# Swapping residues in an antibody against an algal peptidylprolyl isomerase

The target, a peptidylprolyl isomerase sequence from Emiliania huxleyi: EGDGKTFPSHGDALTVHYTGRLAKSDEVFDNSRERAPFSFTLGAGTVIRGWELGVASMSLGQRATLSISAEAAYGRKGCDQRGNASGTGFIPPNAALIFDVELLDIN

The starting antibody Fv: VH: EVHLQQSGPELVKPGASVKMSCKTSGYDLLDHAIHWMKQSHGKSLEWIGGILPFNGETTYNQKFKVRATLTVGRSSSTAYMDLRSLTSEDSAVYYCVRLGIDPIGAFDVWGAGTTVTVSS VL: DIVLTQSPGSLTVSLGQRATISCRASESVKNISGNLLHWYQQKPGQSPKLLIYRVSNLAFGIPARFNGSGSGTDFALTINPVEADDVATYFCQQNLGLKYTFGGGTKLEIK

Backbone model:
């Protein structure tokens, strides 16, 4: 569904929309469409490594479902941001995640 | 408790190299980038470079690119910086630092620093 | 590279007073997700510690008397009220992209 020709490179600023859910329960823990698009720099290491690998393989405009193992997500520790205004809820230990991601812009 | 244990002080002559270590504990090394900073006496911090341990990918400040090499030993949970061709201007404290995952996205855990003194 | 200019270079305040430290960026540090501007505290003889991330978010364990503000190119750190434990040098830092720069630092002292 993407353009099949414009792919991210190391150092590019990527802008996405995403919905994240727990693979086991299908419970949504975060949804950028309820806020604003999310931007990150590929290769900076500010996102989980499942995103570093998965989003880098997408072309501009592509919508994809990323199935991310717990190891490539938050691992044994999980992530508990409940009560934080950042938007990410609770991801239990050893949770595999499913993200529906749309790559909106590559700069 | 997350901790970055840096190697001890180095006293070297101009033209030498040093290899500093940064042993990580309390978290999975593969989950966070490790960066290195220089702080000369009485001055601010200067970014040297960073490494993503899960794939070994590095990014360097152009100022240091020729002289610095960042590596990781995954089995030992240790990051390394090899800094070559030292001059007196390289006398500084060098920090290894962990980059936090979003929403933090900032340098959230710092080592205590390695003091390098280049004496002629 | 994005240059961060802090002012003042040092300041001395009385306990209980308000301290304000400025950080000006040579170009915007903002992307669509927000401003990538952070503050660190470095007490004498210690390594830096994350104080505030993404302009105004307090790092874990940082008391509410620390407050960050600003957008685009102009940012401030405010400490109110200043306490004896706040004697330190404060640095701003940006990480828009893969190039990271720090401000020159502001030394806070208590009179």
């Amino acid at each position: 569904e993407g353009d099949g020709k414009t792919f991210p490179s190391h150092g590019d600023a990527l802008t996405v929309h995403y919905t994240g859910r727990l693979a086991k329960s299908d419970e949504v823990f975060d949804n950028s469409r309820e806020r604003a698009p999310f931007s990150f720099t590929l290769g900076a290491g500010t996102v989980i490594r499942g995103w570093e690998l998965g989003v880098a393989s997408m072309s501009l405009g592509q919508r994809a479902t990323l199935s991310i193992s717990a190891e490539a997500a938050y691992g044994r520790k999980g992530c508990d941001q409940r009560g934080n205004a950042s938007g990410t809820g609770f991801i239990p230990p050893n949770a595999a995640l499913i993200f529906d991601v749309e790559l909106l812009d590559i700069n | 408790e997350v901790h970055l244990q840096q190697s001890g002080p180095e006293l070297v002559k101009p033209g030498a190299s040093v290899k500093m270590s940064c042993k990580t504990s309390g978290y999975d090394l593969l989950d966070h980038a490790i960066h290195w900073m220089k702080q000369s006496h009485g001055k601010s911090l200067e970014w040297i470079g960073g490494i993503l341990p899960f794939n070994g990918e590095t990014t360097y400040n152009q100022k240091f690119k020729v002289r610095a090499t960042l590596t990781v030993g995954r089995s030992s949970s240790t990051a390394y910086m090899d800094l070559r061709s030292l001059t007196s201007e390289d006398s500084a404290v060098y920090y290894c630092v962990r980059l936090g995952i979003d929403p933090i996205g900032a340098f959230d855990v710092w080592g205590a620093g390695t003091t390098v003194t280049v004496s002629s | 590279d994005i240059v961060l200019t802090q002012s003042p270079g040092s300041l001395t305040v009385s306990l209980g007073q308000r301290a304000t430290i400025s950080c000006r960026a040579s170009e915007s540090v903002k992307n669509i997700s927000g401003n990538l501007l952070h503050w660190y505290q470095q007490k004498p003889g210690q390594s830096p510690k994350l104080l505030i991330y993404r302009v105004s978010n307090l790092a874990f364990g940082i008391p509410a008397r620390f407050n960050g503000s600003g957008s685009g190119t102009d940012f401030a750190l405010t400490i109110n009220p200043v306490e004896a434990d706040d004697v330190a040098t404060y640095f701003c830092q940006q990480n828009l992209g893969l190039k990271y720069t720090f401000g020159g630092g502001t030394k806070l002292e208590i009179k």

The site centers on the target's Phe38 to Leu42 strand, the following loop through Thr46, and the helix bearing Arg49, with His10 nearby. Antibody residues are marked heavy or light and numbered sequentially along each chain. All structures and outcomes here are computed, not measured, and may not reflect real binding.

## Heavy Gly105Gln

Heavy Gly105, in CDR-H3, only grazes target Thr46. Would you expect glutamine here to loosen the antibody's hold?

No, the predicted hold tightens, and the swap is carried forward. The glutamine rests against target Thr46, while heavy Leu99 and Asp102 stop packing there. It probably fills space that glycine leaves empty.

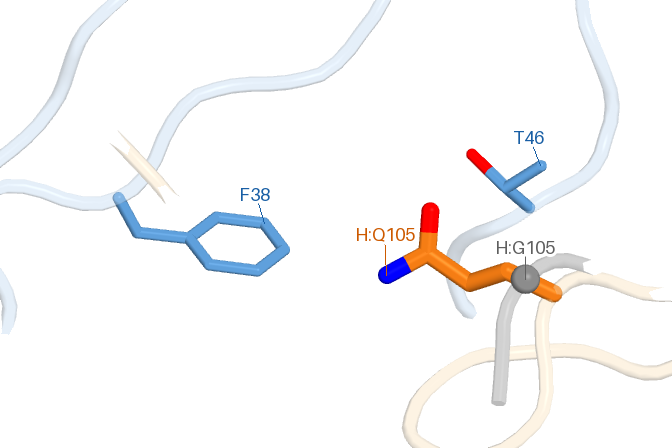
Heavy Gly105Gln beside target Phe38 and Thr46, with the old side chain gray, the new one orange and target residues blue. Here and below, any dashes link polar atoms that lie close in one sampled model; only those that persist from model to model count as bonds in the text.

## Heavy Leu52Thr and Asp102Ser, light Ser33Arg and Leu98His

Heavy Leu52 touches target Gly43, and heavy Asp102 meets target Phe38 and Thr46. Light Ser33 hydrogen-bonds to target Ser39, and light Leu98 covers target His10, Gly11, Thr41 and Ala44. Do these four swaps make a weaker binder?

Yes, far weaker in the prediction, with no reliable bound arrangement. Replacing two leucines with polar residues may cost hydrophobic packing, but no single swap can be blamed.

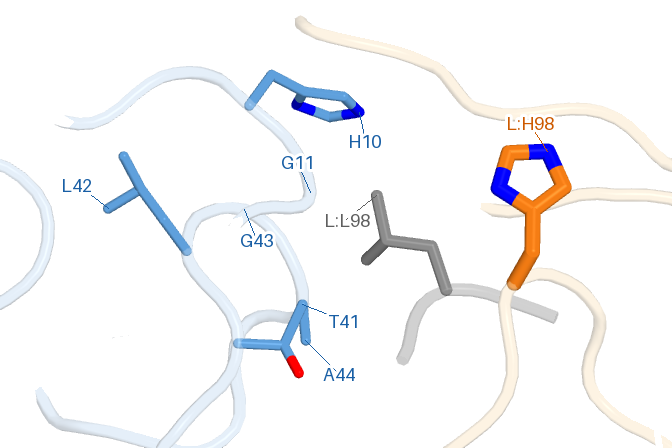
Light Leu98His, overlaid on the earlier pose, near target His10, Gly11, Thr41 and Ala44.

## Heavy Ile101Ser

Heavy Ile101 nestles among target Thr46, Val47 and Tyr74. Would a serine candidate bind better or worse than the best design so far?

It is predicted to bind far worse and cannot be placed with confidence. Serine is probably too small and polar for this largely hydrophobic patch.

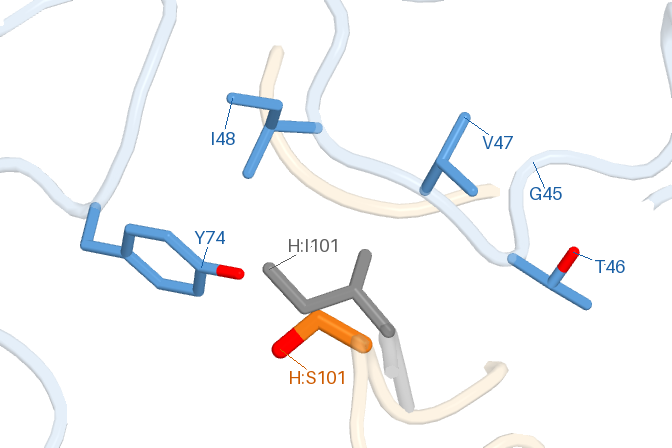
Heavy Ile101Ser, overlaid on the earlier pose, near target Thr46, Val47 and Tyr74.

## Heavy Thr58Glu, Ile101Thr and Asp102Gln, light Leu98Asn

Heavy Thr58 skims target His10, while heavy Ile101, heavy Asp102 and light Leu98 line the target's central strand and loop. Is this candidate predicted to improve on the best design so far?

No, it is a large step backward. Heavy Thr101 loses target Tyr74, and light Asn98 loses target His10 and Gly11. New hydrogen bonds, from the heavy Gln102 backbone to target Tyr74 and from light Tyr53 to target Gln81 and Asn84, apparently cannot offset the lost packing, though the four effects are entangled.

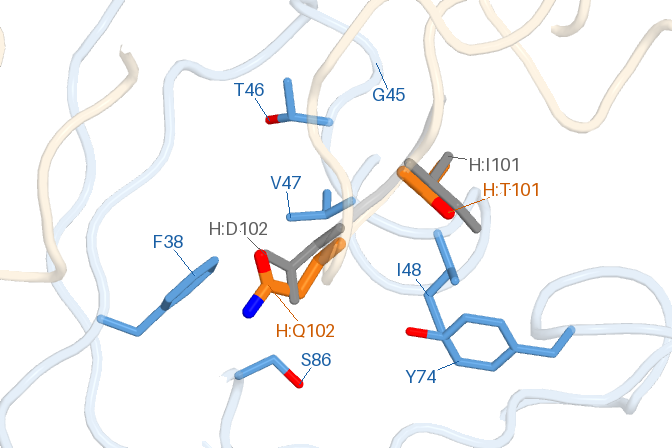
Heavy Ile101Thr and Asp102Gln with target Phe38, Thr46, Val47 and Tyr74.

## Light Ile32Val

Light Ile32, in CDR-L1, lies against target Pro37 and Ser39. Does trimming it to valine leave affinity intact?

Yes, predicted affinity is about the same, and isoleucine stays. Valine retains only target Pro37, suggesting that the other contact adds little.

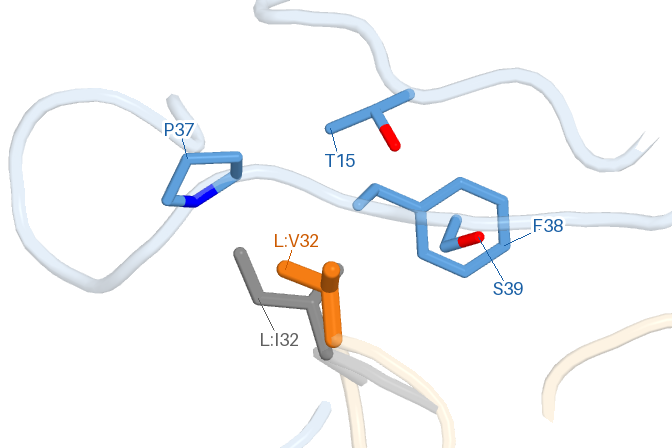
Light Ile32Val beside target Pro37 and Ser39.

## Light Ser33Tyr

Light Ser33 hydrogen-bonds to the backbone of target Ser39. What is the verdict on tyrosine: tighter, looser or the same?

Looser, as modelled. Tyrosine leans on target Phe38 but gives up the hydrogen bond. Its hydroxyl probably reaches too far to meet the strand's backbone as serine's does.

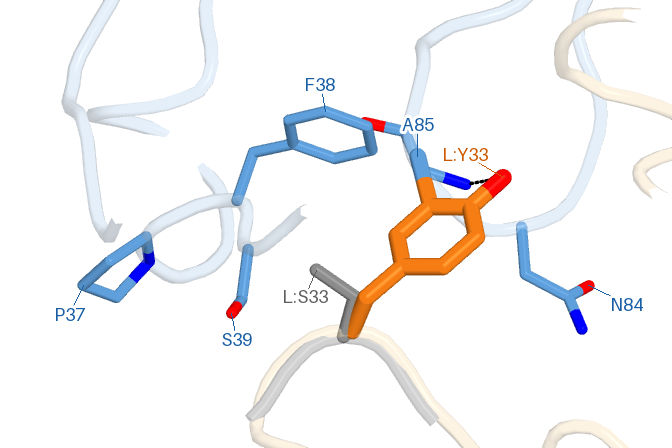
Light Ser33Tyr beside target Phe38 and Ser39.

## Heavy Ala33His

Heavy Ala33, in CDR-H1, just brushes target Ala44. Would you expect histidine to loosen the hold?

Yes, the computed hold loosens greatly. Heavy His33 and Leu99 gain contact with target Gly45, but heavy Leu30, Leu52 and Phe54 lose their packing against target Arg49, Gly43 and Glu52, respectively. The bulky ring may wedge the surfaces apart.

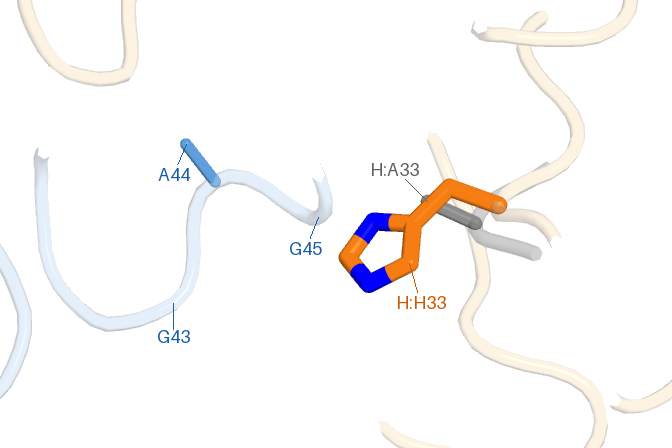
Heavy Ala33His with target Gly43, Ala44 and Gly45.

## Light Leu98Glu

Light Leu98, in CDR-L3, spans target His10, Gly11, Thr41 and Ala44. Does glutamate make the antibody a weaker binder?

Yes, predicted binding is much weaker, and no dependable complex emerges. This lone swap suggests that the spot suits a nonpolar side chain, since burying a carboxylate means stripping away its water.

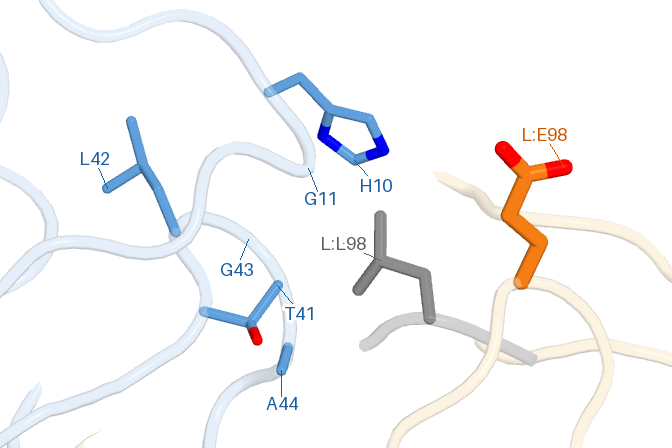
Light Leu98Glu, overlaid on the earlier pose, near target His10, Gly11, Thr41 and Ala44.

## Heavy Asp102Ile

Heavy Asp102 touches target Phe38 and shares a backbone-to-backbone hydrogen bond with target Thr46. Would an isoleucine candidate bind better or worse than the best design so far?

Neither: predicted binding is about the same, so the swap is not kept. Both contacts persist, and the backbone adds a hydrogen bond to target Tyr74. Bonding through the main chain may explain why such different side chains fit.

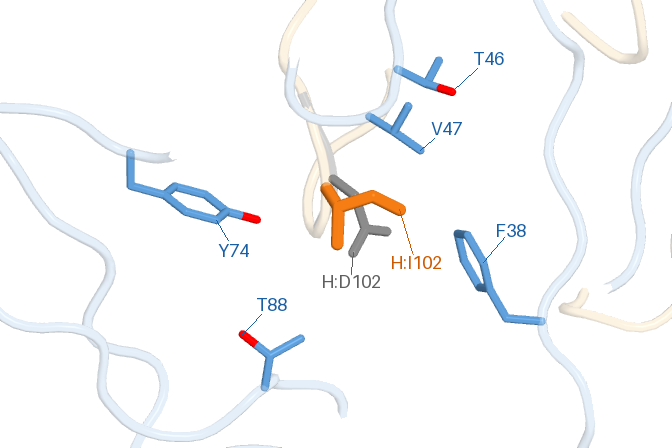
Heavy Asp102Ile with target Phe38, Thr46 and Tyr74.

## Heavy Glu57Ala, Ile101Val and Asp102Leu, light Tyr100Ile

Heavy Glu57 touches and hydrogen-bonds to target His10. Heavy Ile101 and Asp102 sit along target Thr46, and light Tyr100 scarcely reaches target Ala44. Is this candidate predicted to be an improvement?

Yes, and it becomes the best design so far. Heavy Val101 adds target Ile48 to its neighbors, while heavy Leu102 keeps aspartate's contacts and bonds to target Tyr74 through its backbone. Heavy Ala57 gives up the hydrogen bond, and light Ile100 has no stable contact.

Elsewhere, heavy Asp28 gains a salt bridge to target Arg49, and heavy Leu99 and Pro103 reach target Gly45 and Cys79, respectively. CDR-H3 may be seated more snugly, but this comparison cannot divide the credit.

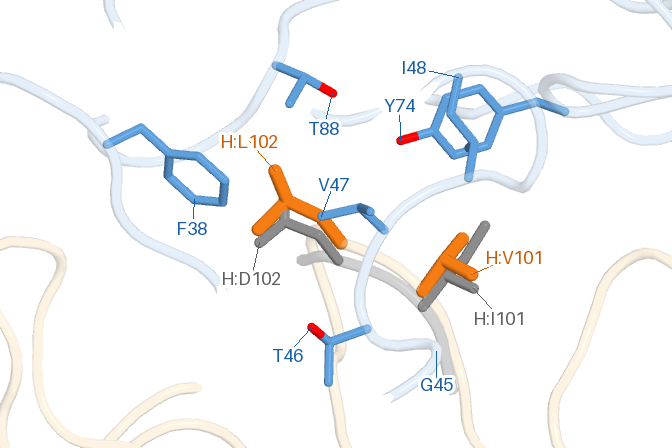
Heavy Ile101Val and Asp102Leu with target Phe38, Thr46, Ile48 and Tyr74.

## Heavy Ala57Glu, Val101Ser and Pro103Leu, light Asn31Glu

Heavy Ala57 grazes target His10, heavy Val101 fills the patch by target Val47, and heavy Pro103 meets target Cys79 and Gln81. Light Asn31 touches target Ser39. Do these swaps leave affinity intact?

No, predicted affinity drops steeply, and the antibody's placement is uncertain. Serine at heavy 101 is a likely cause, given its effect alone, although the other swaps may contribute.

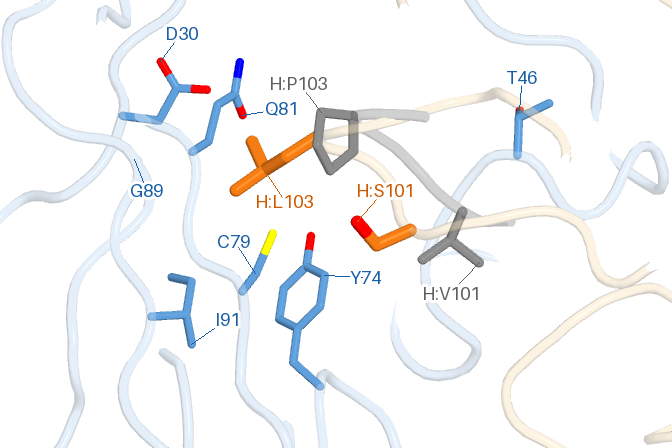
Heavy Pro103Leu and Val101Ser with target Thr46, Tyr74, Cys79 and Gln81.

## Heavy Leu102Asp

Heavy Leu102 rests on target Phe38, with backbone bonds to target Thr46 and Tyr74. Is binding tighter, looser or the same with aspartate restored?

Looser, by prediction. The local contacts survive, but hydrogen bonds from heavy Gln105 to target Thr46 and from light Leu96 to target Thr41 disappear. Leucine may help seat its neighbors. Since isoleucine only matches aspartate in the earlier design, the benefit probably depends on shape or surroundings as well as hydrophobicity.

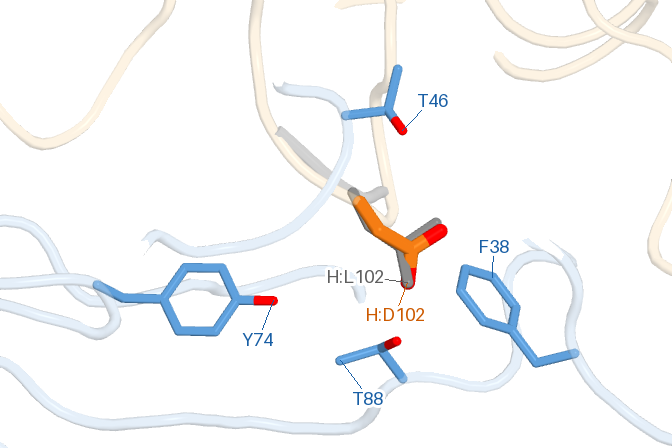
Heavy Leu102Asp with target Phe38, Thr46 and Tyr74.

## Light Ile32Glu

Light Ile32 still contacts target Pro37 and Ser39. Would you expect glutamate to loosen the hold?

No, the modelled hold is essentially unchanged, and the swap is not kept. Glutamate only skims target Thr15, Pro37 and Ser39. Together with valine, it points to a tolerant edge position where a charge can stay in water.

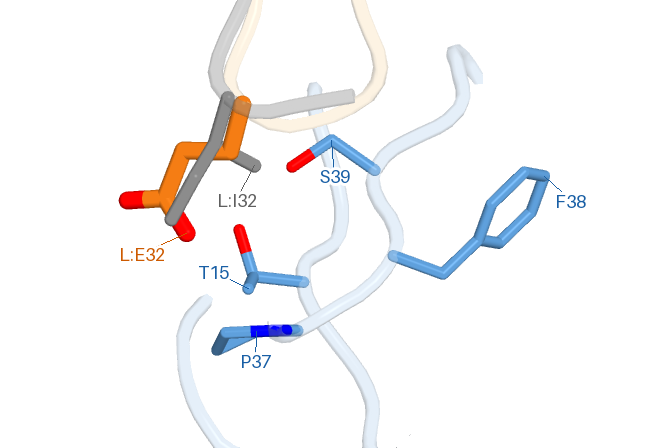
Light Ile32Glu near target Thr15, Pro37 and Ser39.

## Heavy Gln105Arg

Heavy Gln105 now both presses against target Thr46 and hydrogen-bonds to its backbone. Does arginine make a weaker binder?

Yes, a far weaker one is predicted, without a trustworthy bound structure. Space that accepts a neutral amide may not accommodate a longer, charged side chain.

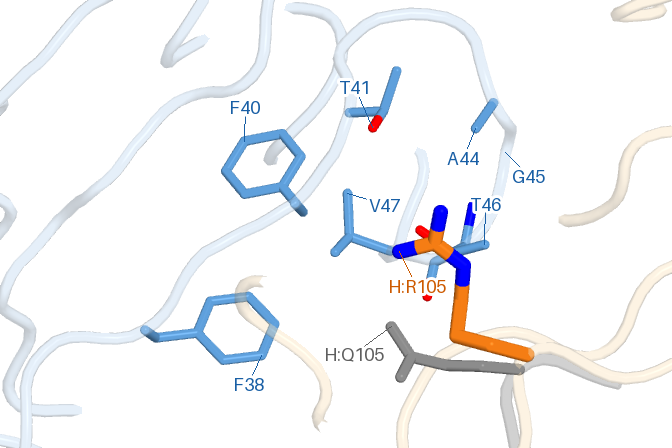
Heavy Gln105Arg, overlaid on the earlier pose, near target Phe38, Gly45 and Thr46.

## Heavy Val101His, light Ser33His, Gly97Ser and Leu98Ser

Heavy Val101 contacts target Thr46 to Ile48 and Tyr74, and light Ser33 meets target Phe38 and Ser39. Light Gly97 brushes target Thr41 and Ala44, which light Leu98 also covers. Would this candidate bind better or worse than the best design so far?

Far worse, the prediction says, and no clear pose remains to explain it. Heavy 101, light 33 and light 98 are each sensitive to single swaps, so several losses may add up.

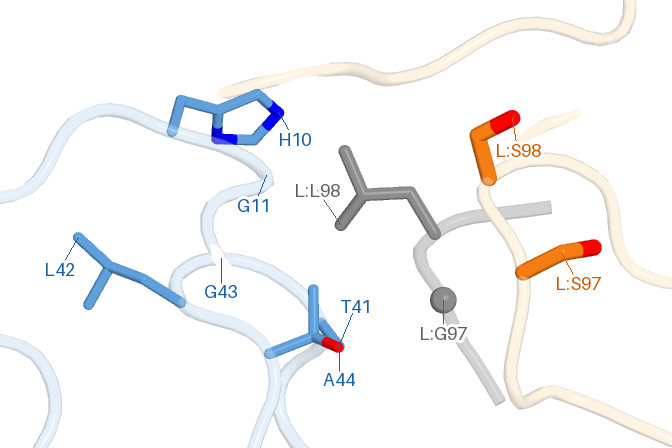
Light Leu98Ser and Gly97Ser, overlaid on the earlier pose, near target His10, Thr41 and Ala44.

## Heavy Leu52Trp, Phe54Trp and Thr58Pro, light Leu98Thr

In CDR-H2, heavy Leu52 touches target Gly43, heavy Phe54 lies on target Arg49, Glu52 and Leu53, and heavy Thr58 grazes target His10. Light Leu98 covers the patch around target Thr41. Is this candidate predicted to be an improvement?

No, it is a major step backward, with no convincing docked arrangement. The tryptophans may crowd the interface, proline may distort the loop, and threonine may cover too little, but these causes cannot be separated.

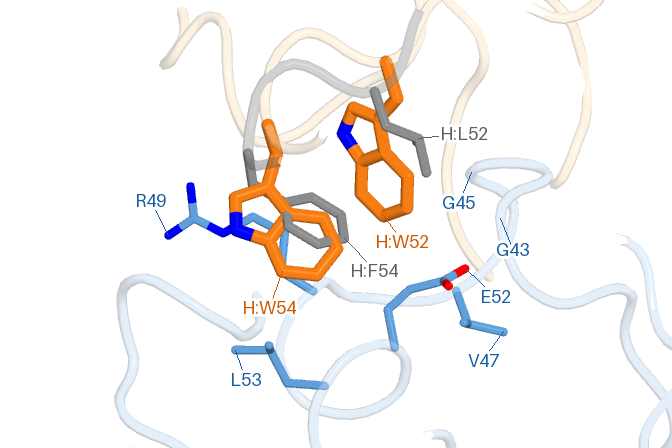
Heavy Leu52Trp and Phe54Trp with target Gly43, Arg49, Glu52 and Leu53.

## Which design comes out best?

The best overall carries heavy Glu57Ala, Ile101Val, Asp102Leu and Gly105Gln with light Tyr100Ile, and is predicted to bind far better than the start, with a confidently modelled interface.

Its sequence: VH: EVHLQQSGPELVKPGASVKMSCKTSGYDLLDHAIHWMKQSHGKSLEWIGGILPFNGATTYNQKFKVRATLTVGRSSSTAYMDLRSLTSEDSAVYYCVRLGVLPIQAFDVWGAGTTVTVSS VL: DIVLTQSPGSLTVSLGQRATISCRASESVKNISGNLLHWYQQKPGQSPKLLIYRVSNLAFGIPARFNGSGSGTDFALTINPVEADDVATYFCQQNLGLKITFGGGTKLEIK

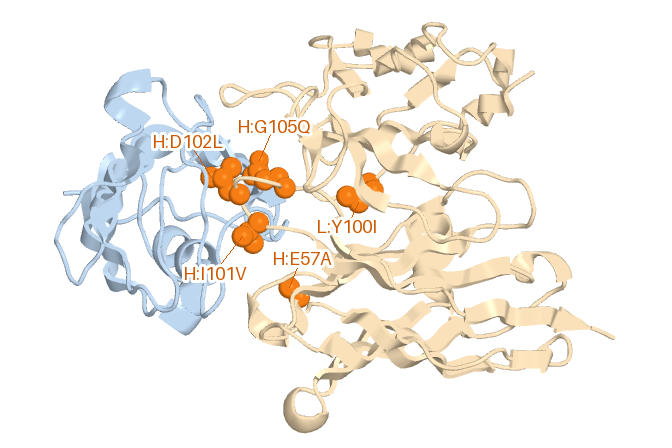
The final complex, with the target pale blue, the antibody pale orange and side chains that differ from the start as orange spheres.

## What does this target want from a binder?

The predictions favor a CDR-H3 fitted closely to the target's Thr46 loop: valine or isoleucine at heavy 101, leucine with its backbone hydrogen bonds at heavy 102, and glutamine at heavy 105. They also favor leucine at light 98 and a small hydrogen-bonding serine at light 33, while light 32 is forgiving. Heavy Asp28, Asp31 and Phe54 engage target Arg49 through charge and packing, though none is tested alone.

They disfavor polar replacements at heavy 101 and light 98, arginine at heavy 105, and bulky rings at heavy 33 or light 33. Where a swap adds contacts, the predictions advise checking what it displaces nearby.